The target was a Helicobacter toxin of the HicA family, part of a type II toxin-antitoxin system. The site lay where a helical stretch, bearing both charged and hydrophobic side chains, met a beta strand.

Target sequence: MKKDIRKILKEALHDNKDLNLYLESGGKHAKLTDGVHFLTIPSSPSDRKSAKNFEKELTEFIEAKRKRDNA

Starting antibody Fv: VH: EVQLVQSGAEVKKPGSSVKVSCKASGYGSEVGRVSWVRQAPGQGLEWMGEIYPYVDLPYYAQKFQGRVTITADESTSTAYMELSSLRSEDTAVYYCARSDNTTRYMLYWGQGTLVTVSS VL: NFMLTQPHSVSESPGKTVTISCTRSSGSIGSYFVQWYQQRPGSAPTTVIYRNNQRLSGVPDRFSGSIDSSSNSASLTISGLKTEDEADYYCQSSDSSLSISVFGGGTKLTVL

Modelled complex:
């Protein structure tokens, strides 16, 4: 379950290198950011529903970034 | 500030492998990337590859694909570069370099590790 | 793959200005940030410029970086040259669509 979050993030970063996204520390949780917007990364998701929710949020975050960059 | 301390110099025979360590200490988050760069005597800097330790995501220069393995141990704040099937042309100073949390650039450099490959 | 081409050497007198070029062979120089590193003899490299034109803290303001899209190149400019500026200088950029980072061949700056 914990590996699912990091694996989902790993695949998204690999597939979207052109977006120049970074990881940073954000207090309690790590964050994925483009320098302006951010997505909080769950620190200890233990169930499959959490991983599915994160994957959906990550997809939406990436799609929003691509729309902003193309506008 | 981040301080990078590399393992000591090594003398290796052709055909063997070498593994260089790069330990980060001091202030900073461990979510940034670690890059490996080498410099043969009298030559320029050559990018070998990098890793994002948080996600265990390595990238390798095509020239080294298949011979280099870059890993990280998050618990010890240490990255490793292993180069196999060593040849005399691999004699170089090997540097690790690290970005800060918010950039993808080499901002902090290790002291370098001399690897000498001789028969 | 792409290459970054730098002049092999440049020289200039103290107090003068020098510009070191860095030309990208394929892809746009403007699509990815360019960094500049300084390496004095016997020392590890240090970062001078990042993100095309940003000086790292502690770097004198006589160092500047720029981008020229028409020639597909980046430049490091050092004004008011000092003997301590004598070093090798490397540009660096990446292409995340190719998963690579590349250094230029390096430029030896001699201050006469």
């Amino acid at each position: 379950m914990k590996k699912d979050i990091r694996k989902i993030l790993k695949e998204a970063l690999h597939d979207n290198k052109d977006l120049n996204l970074y990881l940073e520390s954000g207090g309690k949780h790590a964050k994925l950011t483009d320098g302006v917007h951010f997505l909080t990364i769950p620190s200890s998701p233990s169930d499959r529903k959490s991983a599915k929710n994160f994957e959906k949020e990550l997809t939406e975050f990436i799609e929003a970034k691509r729309k902003r960059d193309n506008a | 500030e981040v301080q990078l301390v590399q393992s000591g110099a090594e003398v290796k025979k052709p055909g063997s492998s070498v593994k260089v360590s790069c330990k980060a200490s001091g202030y900073g988050s461990e979510v940034g990337r670690v890059s490996w760069v080498r410099q043969a005597p009298g030559q320029g800097l050559e990018w070998m590859g990098e890793i994002y330790p948080y996600v265990d995501l390595p990238y390798y220069a095509q020239k080294f694909q298949g011979r280099v393995t870059i890993t990280a141990d998050e618990s010890t704040s240490t990255a490793y570069m292993e180069l196999s099937s060593l040849r005399s042309e691999d004699t170089a100073v090997y540097y690790c370099a690290r970005s800060d949390n918010t950039t993808r650039y080499m901002l902090y450099w290790g002291q370098g590790t001399l690897v000498t490959v001789s028969s | 793959n792409f290459m970054l081409t730098q002049p092999h050497s440049v020289s200039e007198s103290p107090g003068k200005t020098v510009t070191i070029s860095c030309t990208r062979s394929s892809g746009s120089i403007g699509s990815y940030f360019v960094q500049w590193y300084q390496q004095r003899p016997g020392s590890a490299p240090t970062t001078v410029i990042y993100r095309n034109n940003q000086r790292l803290s502690g770097v004198p303001d006589r160092f500047s970086g720029s981008i020229d899209s028409s020639s597909n190149s980046a430049s490091l400019t050092i004004s008011g040259l000092k003997t301590e500026d004598e070093a090798d200088y490397y540009c660096q950029s990446s292409d995340s669509s190719l998963s690579i980072s590349v250094f230029g061949g390096g430029t030896k700056l001699t201050v006469l």

Binder residues are marked HC (heavy chain) or LC (light chain) and numbered sequentially along each chain. All structures and outcomes here were computed, and none was measured.

## Round 1: HC V31T

Predicted binding was weaker with HC V31T, in CDR-H1. Threonine kept valine's branched shape but exchanged a methyl for a hydroxyl. Neither this variant nor the starting design had a reliable pose, so contacts could not explain the difference.

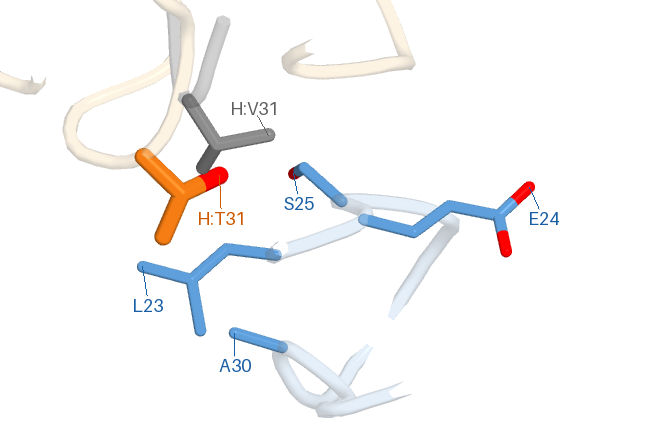
HC V31T near target Leu23, Glu24, Ser25 and Ala30, with the old side chain gray, the new one orange and target residues blue. Dashes in these pictures mark polar contacts in a single prediction; a bond that most other predictions lack is treated as absent in the text.

## Round 2: HC L57D

The CDR-H2 replacement HC L57D was expected to hurt binding. It put a short, charged side chain in place of a hydrophobic one, but the binder's placement remained too uncertain to interpret.

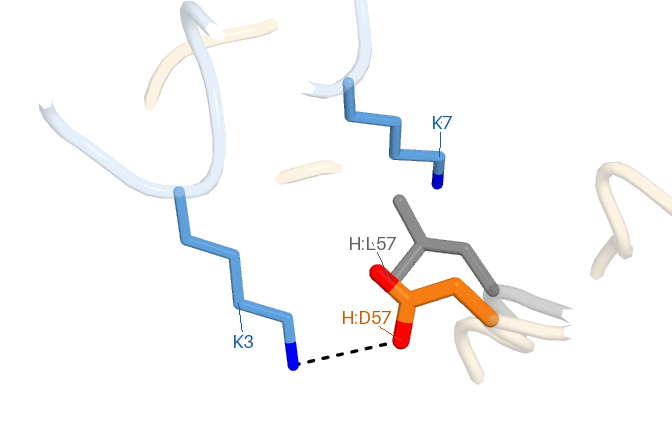
HC L57D near target Lys3 and Lys7, with the old binder laid onto the new pose.

## Round 3: HC L57G

With HC L57G, the design was predicted to bind more weakly, again without a dependable pose. That both aspartate and glycine fell short suggested a use for leucine's hydrophobic bulk. The starting design remained the current lead.

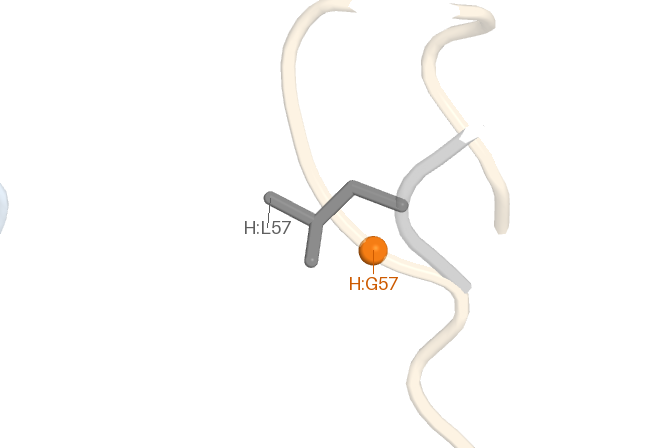
HC L57G, with the old binder superimposed on the new pose and no target residue close enough to draw.

## Round 4: HC T103Q

HC T103Q, in CDR-H3, was predicted to boost binding greatly. A well-defined complex emerged, in which HC Gln103 lay against target Tyr22 and hydrogen-bonded to it. Glutamine's longer reach may have allowed a contact that threonine could not make. This variant became the current lead.

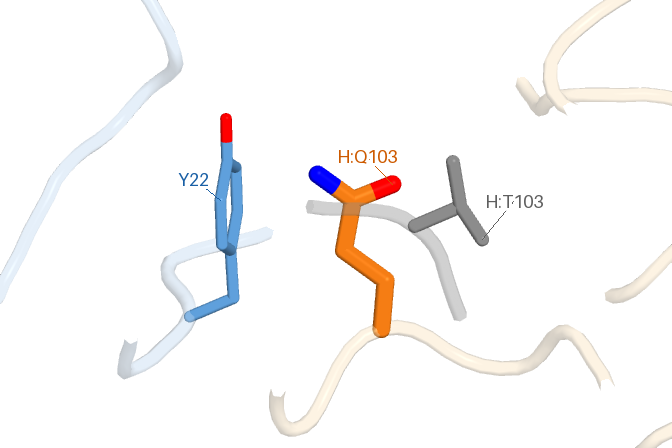
HC T103Q beside target Tyr22.

## Round 5: LC S96R

Predicted binding was far weaker after LC S96R, in CDR-L3. The serine had hydrogen-bonded to the backbone of target Lys17 and rested against target Asn20. With arginine, the binder could no longer be placed reliably, perhaps because so long a side chain did not fit that close to the target backbone.

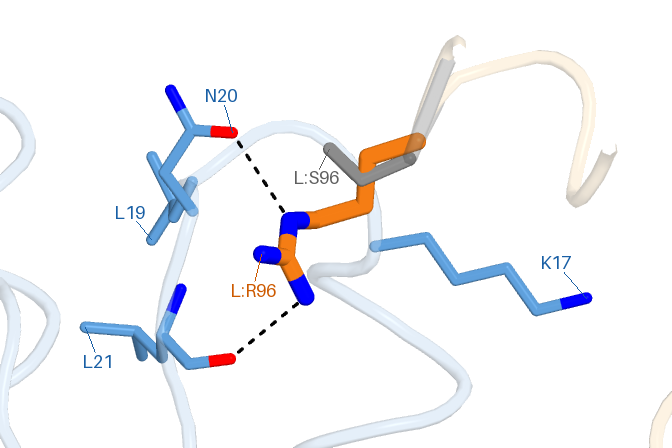
LC S96R with target Lys17, Leu19, Asn20 and Leu21.

## Round 6: HC Y54F and HC N101D

Together, HC Y54F and HC N101D were predicted to diminish binding sharply. In CDR-H2, HC Tyr54 had contacted target Arg6, Leu9 and Leu23, with a backbone hydrogen bond to Arg6. In CDR-H3, HC Asn101 had touched target Tyr22 and Glu24. The variant's pose was uncertain. Losing the hydroxyl or placing an acid beside Glu24 could each have mattered, and their effects could not be separated.

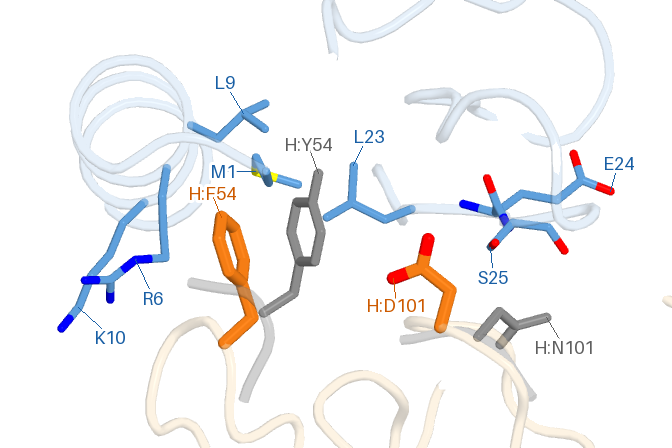
HC Y54F and HC N101D among target residues including Arg6, Leu9, Leu23 and Glu24.

## Round 7: HC V31Y

The HC V31Y variant was predicted to bind more weakly than the current lead. Valine had sat against target Leu23 and Glu24, whereas tyrosine met target Ala30 instead. Elsewhere, HC Tyr59 lost its packing against target His14, suggesting that the larger ring shifted the fit.

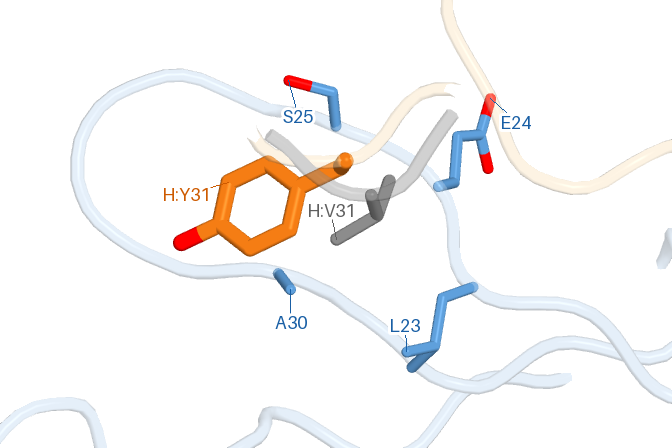
HC V31Y near target Leu23, Glu24, Ser25 and Ala30.

## Round 8: HC N101T

HC N101T was expected to hurt binding. Threonine retained the contact with target Glu24 but not that with Tyr22, and HC Tyr59 again stopped packing against target His14. A branched side chain may have suited this part of the strand less well than asparagine.

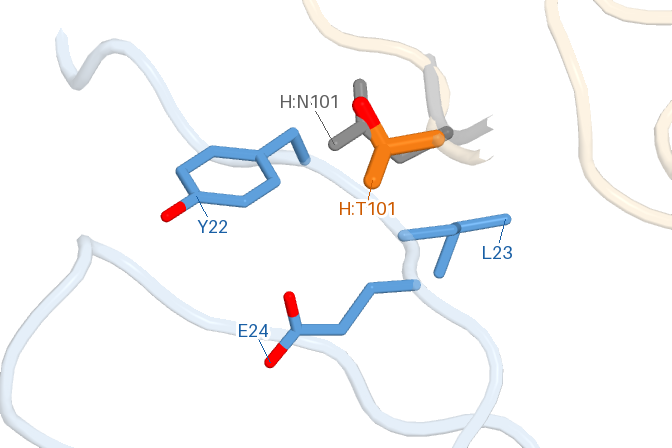
HC N101T beside target Tyr22, Leu23 and Glu24.

## Round 9: HC V55Y

In CDR-H2, HC V55Y made predicted binding much weaker. Valine had nestled against Leu9 and Lys10 on the target helix. Tyrosine gave no trustworthy pose, plausibly because its ring needed more room than the helix left.

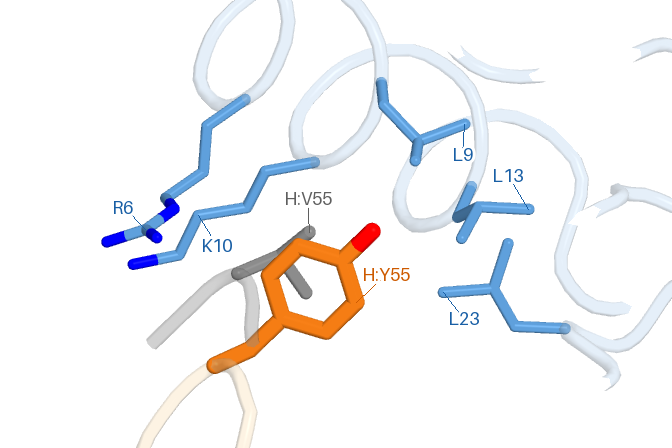
HC V55Y with target Arg6, Leu9, Lys10, Leu13 and Leu23.

## Round 10: HC V31W

HC V31W was predicted to diminish binding severely. Valine's fit against target Leu23 and Glu24 gave way to an ill-defined complex. Taken with threonine and tyrosine, this suggested that the position favored a side chain both compact and nonpolar.

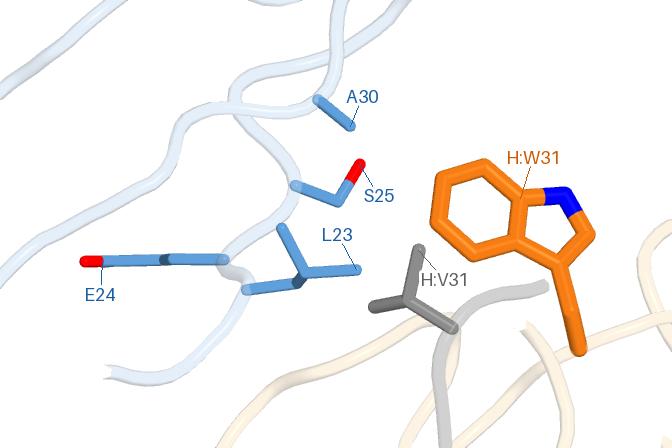
HC V31W near target Leu23, Glu24, Ser25 and Ala30.

## Round 11: HC Y54A and LC F33H

Combining HC Y54A with LC F33H gave a design predicted to bind far more weakly. Alanine removed the ring that had lain against target Arg6, Leu9 and Leu23, while LC Phe33, in CDR-L1, had made no consistent target contact. The new pose was unreliable. Lost packing was a plausible cause, but an indirect effect of the histidine could not be excluded.

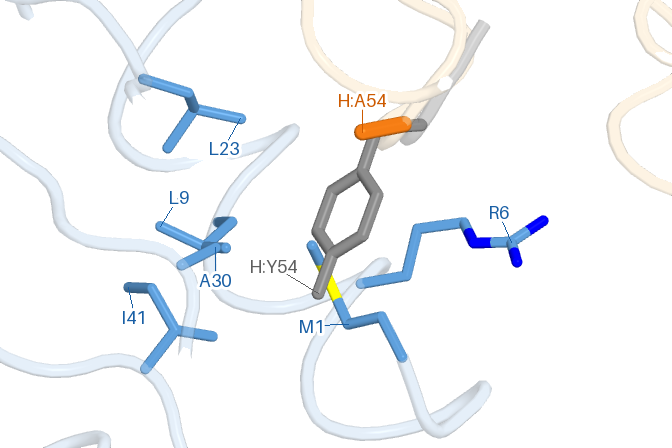
HC Y54A among target residues including Arg6, Leu9, Leu23 and Ala30.

## Round 12: HC Y54W and HC T102Y

The pair HC Y54W and HC T102Y was expected to hurt binding badly. HC Thr102, in CDR-H3, had engaged target Leu23 through packing, backbone-to-backbone hydrogen bonding and a bond from its hydroxyl to the Leu23 backbone. No convincing pose remained. Both replacements added bulk at closely fitted positions, and either could have been responsible.

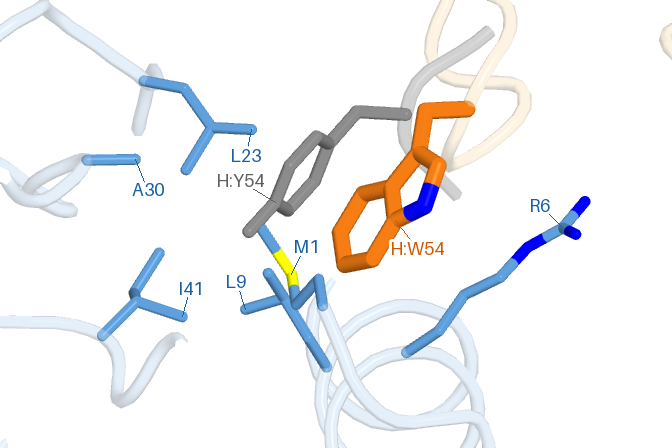
HC Y54W among target residues including Arg6, Leu9, Leu23 and Ile41.

## Round 13: LC S99A

Predicted binding was stronger with LC S99A, in CDR-L3. Serine had only grazed target Lys17, whereas alanine settled against it. Lysine is largely hydrocarbon below its charged tip, which may have suited a methyl group better than a hydroxyl. The replacement joined HC T103Q in the current lead.

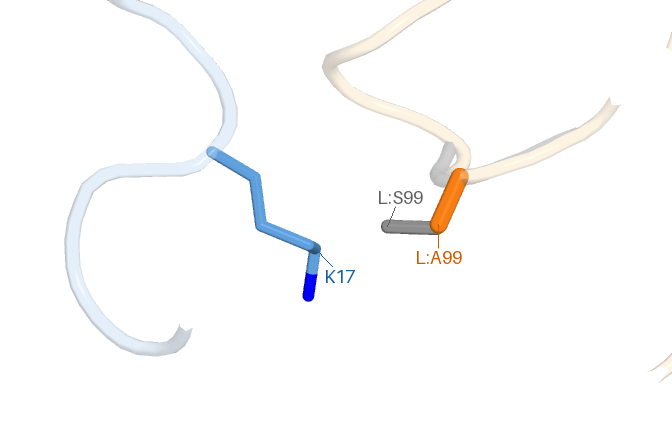
LC S99A beside target Lys17.

## Round 14: HC G28T and HC Y52L

With HC G28T and HC Y52L, the design was predicted to bind more tightly. HC position 28, in CDR-H1, had no persistent target contact before or after. In CDR-H2, HC Tyr52 had also lacked one, and leucine merely brushed target Leu13. HC Asn101 meanwhile lost contact with target Tyr22. These contacts did not explain the gain, and neither replacement could be credited alone. Both were carried forward.

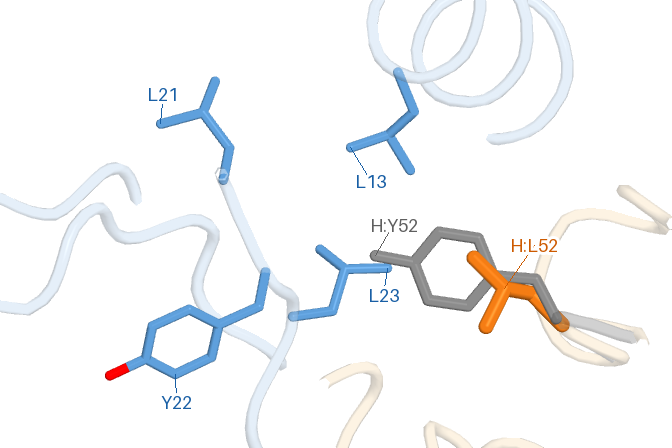
HC Y52L with target Leu13, Leu21, Tyr22 and Leu23.

## Round 15: HC Y54N

HC Y54N was predicted to diminish binding. Asparagine preserved the backbone hydrogen bond to target Arg6 but gave up tyrosine's packing, by now against Arg6, Leu9 and Ala30. The salt bridge from framework HC Glu74 to Arg6 also disappeared. Contacts gained by HC Val55 with target Met1 and by HC Asn101 with target Tyr22 apparently did not make up for these losses.

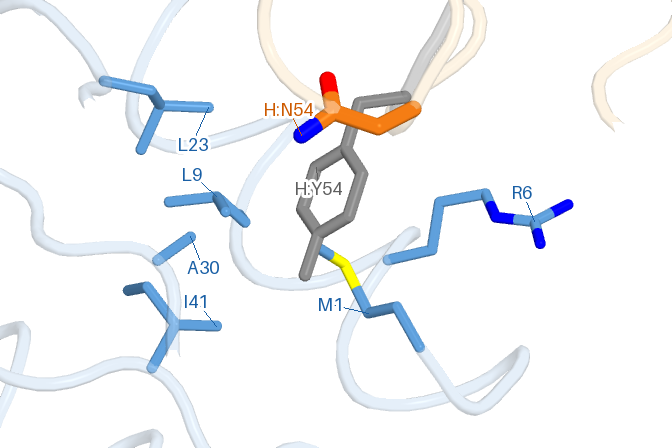
HC Y54N among target residues including Met1, Arg6, Leu9 and Ala30.

## Round 16: HC Y59D and LC S97D

Much weaker predicted binding followed HC Y59D with LC S97D. HC Tyr59, in CDR-H2, had hydrogen-bonded to target His14 and lain against His14 and Lys17, whereas aspartate offered only a salt bridge to Lys17. LC Ser97, in CDR-L3, had skimmed target Lys17 and Asp18, and its replacement sat against Asp18, bringing like charges together.

LC Tyr32 also lost its packing with target Asn20, and LC Ser96 moved its hydrogen bond from the Lys17 backbone to Asn20. Lost aromatic packing and charge repulsion were both plausible causes, but neither replacement was tried alone.

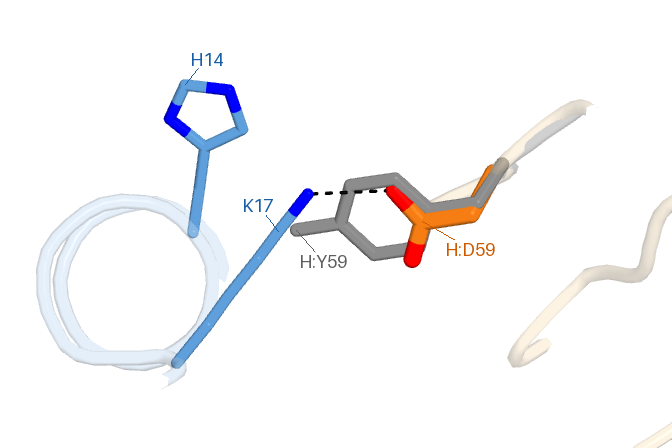
HC Y59D beside target His14 and Lys17.

## Round 17: LC Y32N

LC Y32N, in CDR-L1, left predicted binding essentially unchanged. Tyrosine's packing against target Asn20 dwindled to a glancing touch, while LC Ser96 exchanged its hydrogen bond to the target Lys17 backbone for one to Asn20. This part of the interface seemed to tolerate rearrangement. The current lead was kept.

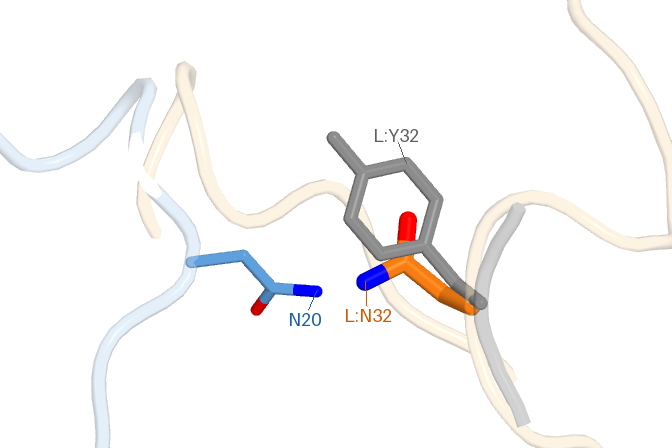
LC Y32N beside target Asn20.

## The final design

The best design carried HC G28T, HC Y52L, HC T103Q and LC S99A. It had a confidently modelled interface and was predicted to bind far more tightly than the start.

Final sequence: VH: EVQLVQSGAEVKKPGSSVKVSCKASGYTSEVGRVSWVRQAPGQGLEWMGEILPYVDLPYYAQKFQGRVTITADESTSTAYMELSSLRSEDTAVYYCARSDNTQRYMLYWGQGTLVTVSS VL: NFMLTQPHSVSESPGKTVTISCTRSSGSIGSYFVQWYQQRPGSAPTTVIYRNNQRLSGVPDRFSGSIDSSSNSASLTISGLKTEDEADYYCQSSDSSLAISVFGGGTKLTVL

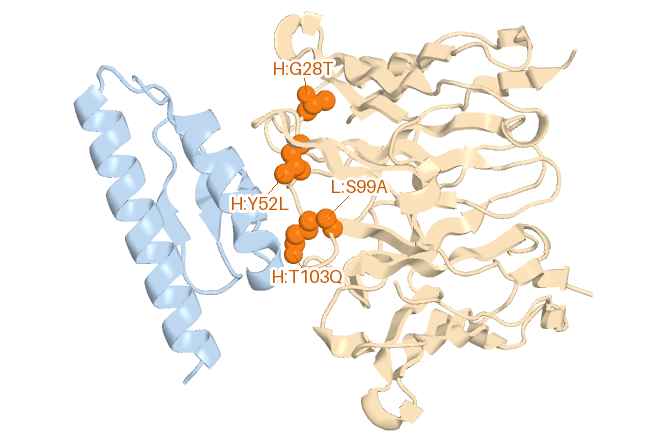
The whole final complex, with the target pale blue, the binder pale orange and side chains that differ from the start as orange spheres.

Along the target strand, the predictions favored glutamine at HC 103 against Tyr22, although only its packing persisted in the final model. Beside it, HC Thr102 hydrogen-bonded to the target Leu23 backbone and HC Asn101 met target Glu24, with compact, nonpolar HC Val31 covering both target residues.

Along the helix, they favored an aromatic ring at HC 54 against target Arg6 and Leu9, with HC Glu74 pairing with Arg6. Aliphatic HC Val55 and HC Leu57 lay against target Lys10, which also bonded to the backbone of HC Asp56. Farther along, HC Tyr59 spanned target His14 and Lys17, and small side chains suited the approach to Lys17: hydrogen-bonding serine at LC 96 and nonpolar alanine at LC 99.

The predictions argued against bulky side chains at HC 31, HC 55 and LC 96, threonine at HC 31 or HC 101, and stripping hydrophobic surface from HC 54 or HC 57. Every variant that introduced aspartate was also predicted to bind more weakly, though some carried another replacement too. Despite the site's basic residues, close packing and well-placed hydrogen bonds appeared to count for more than added negative charge.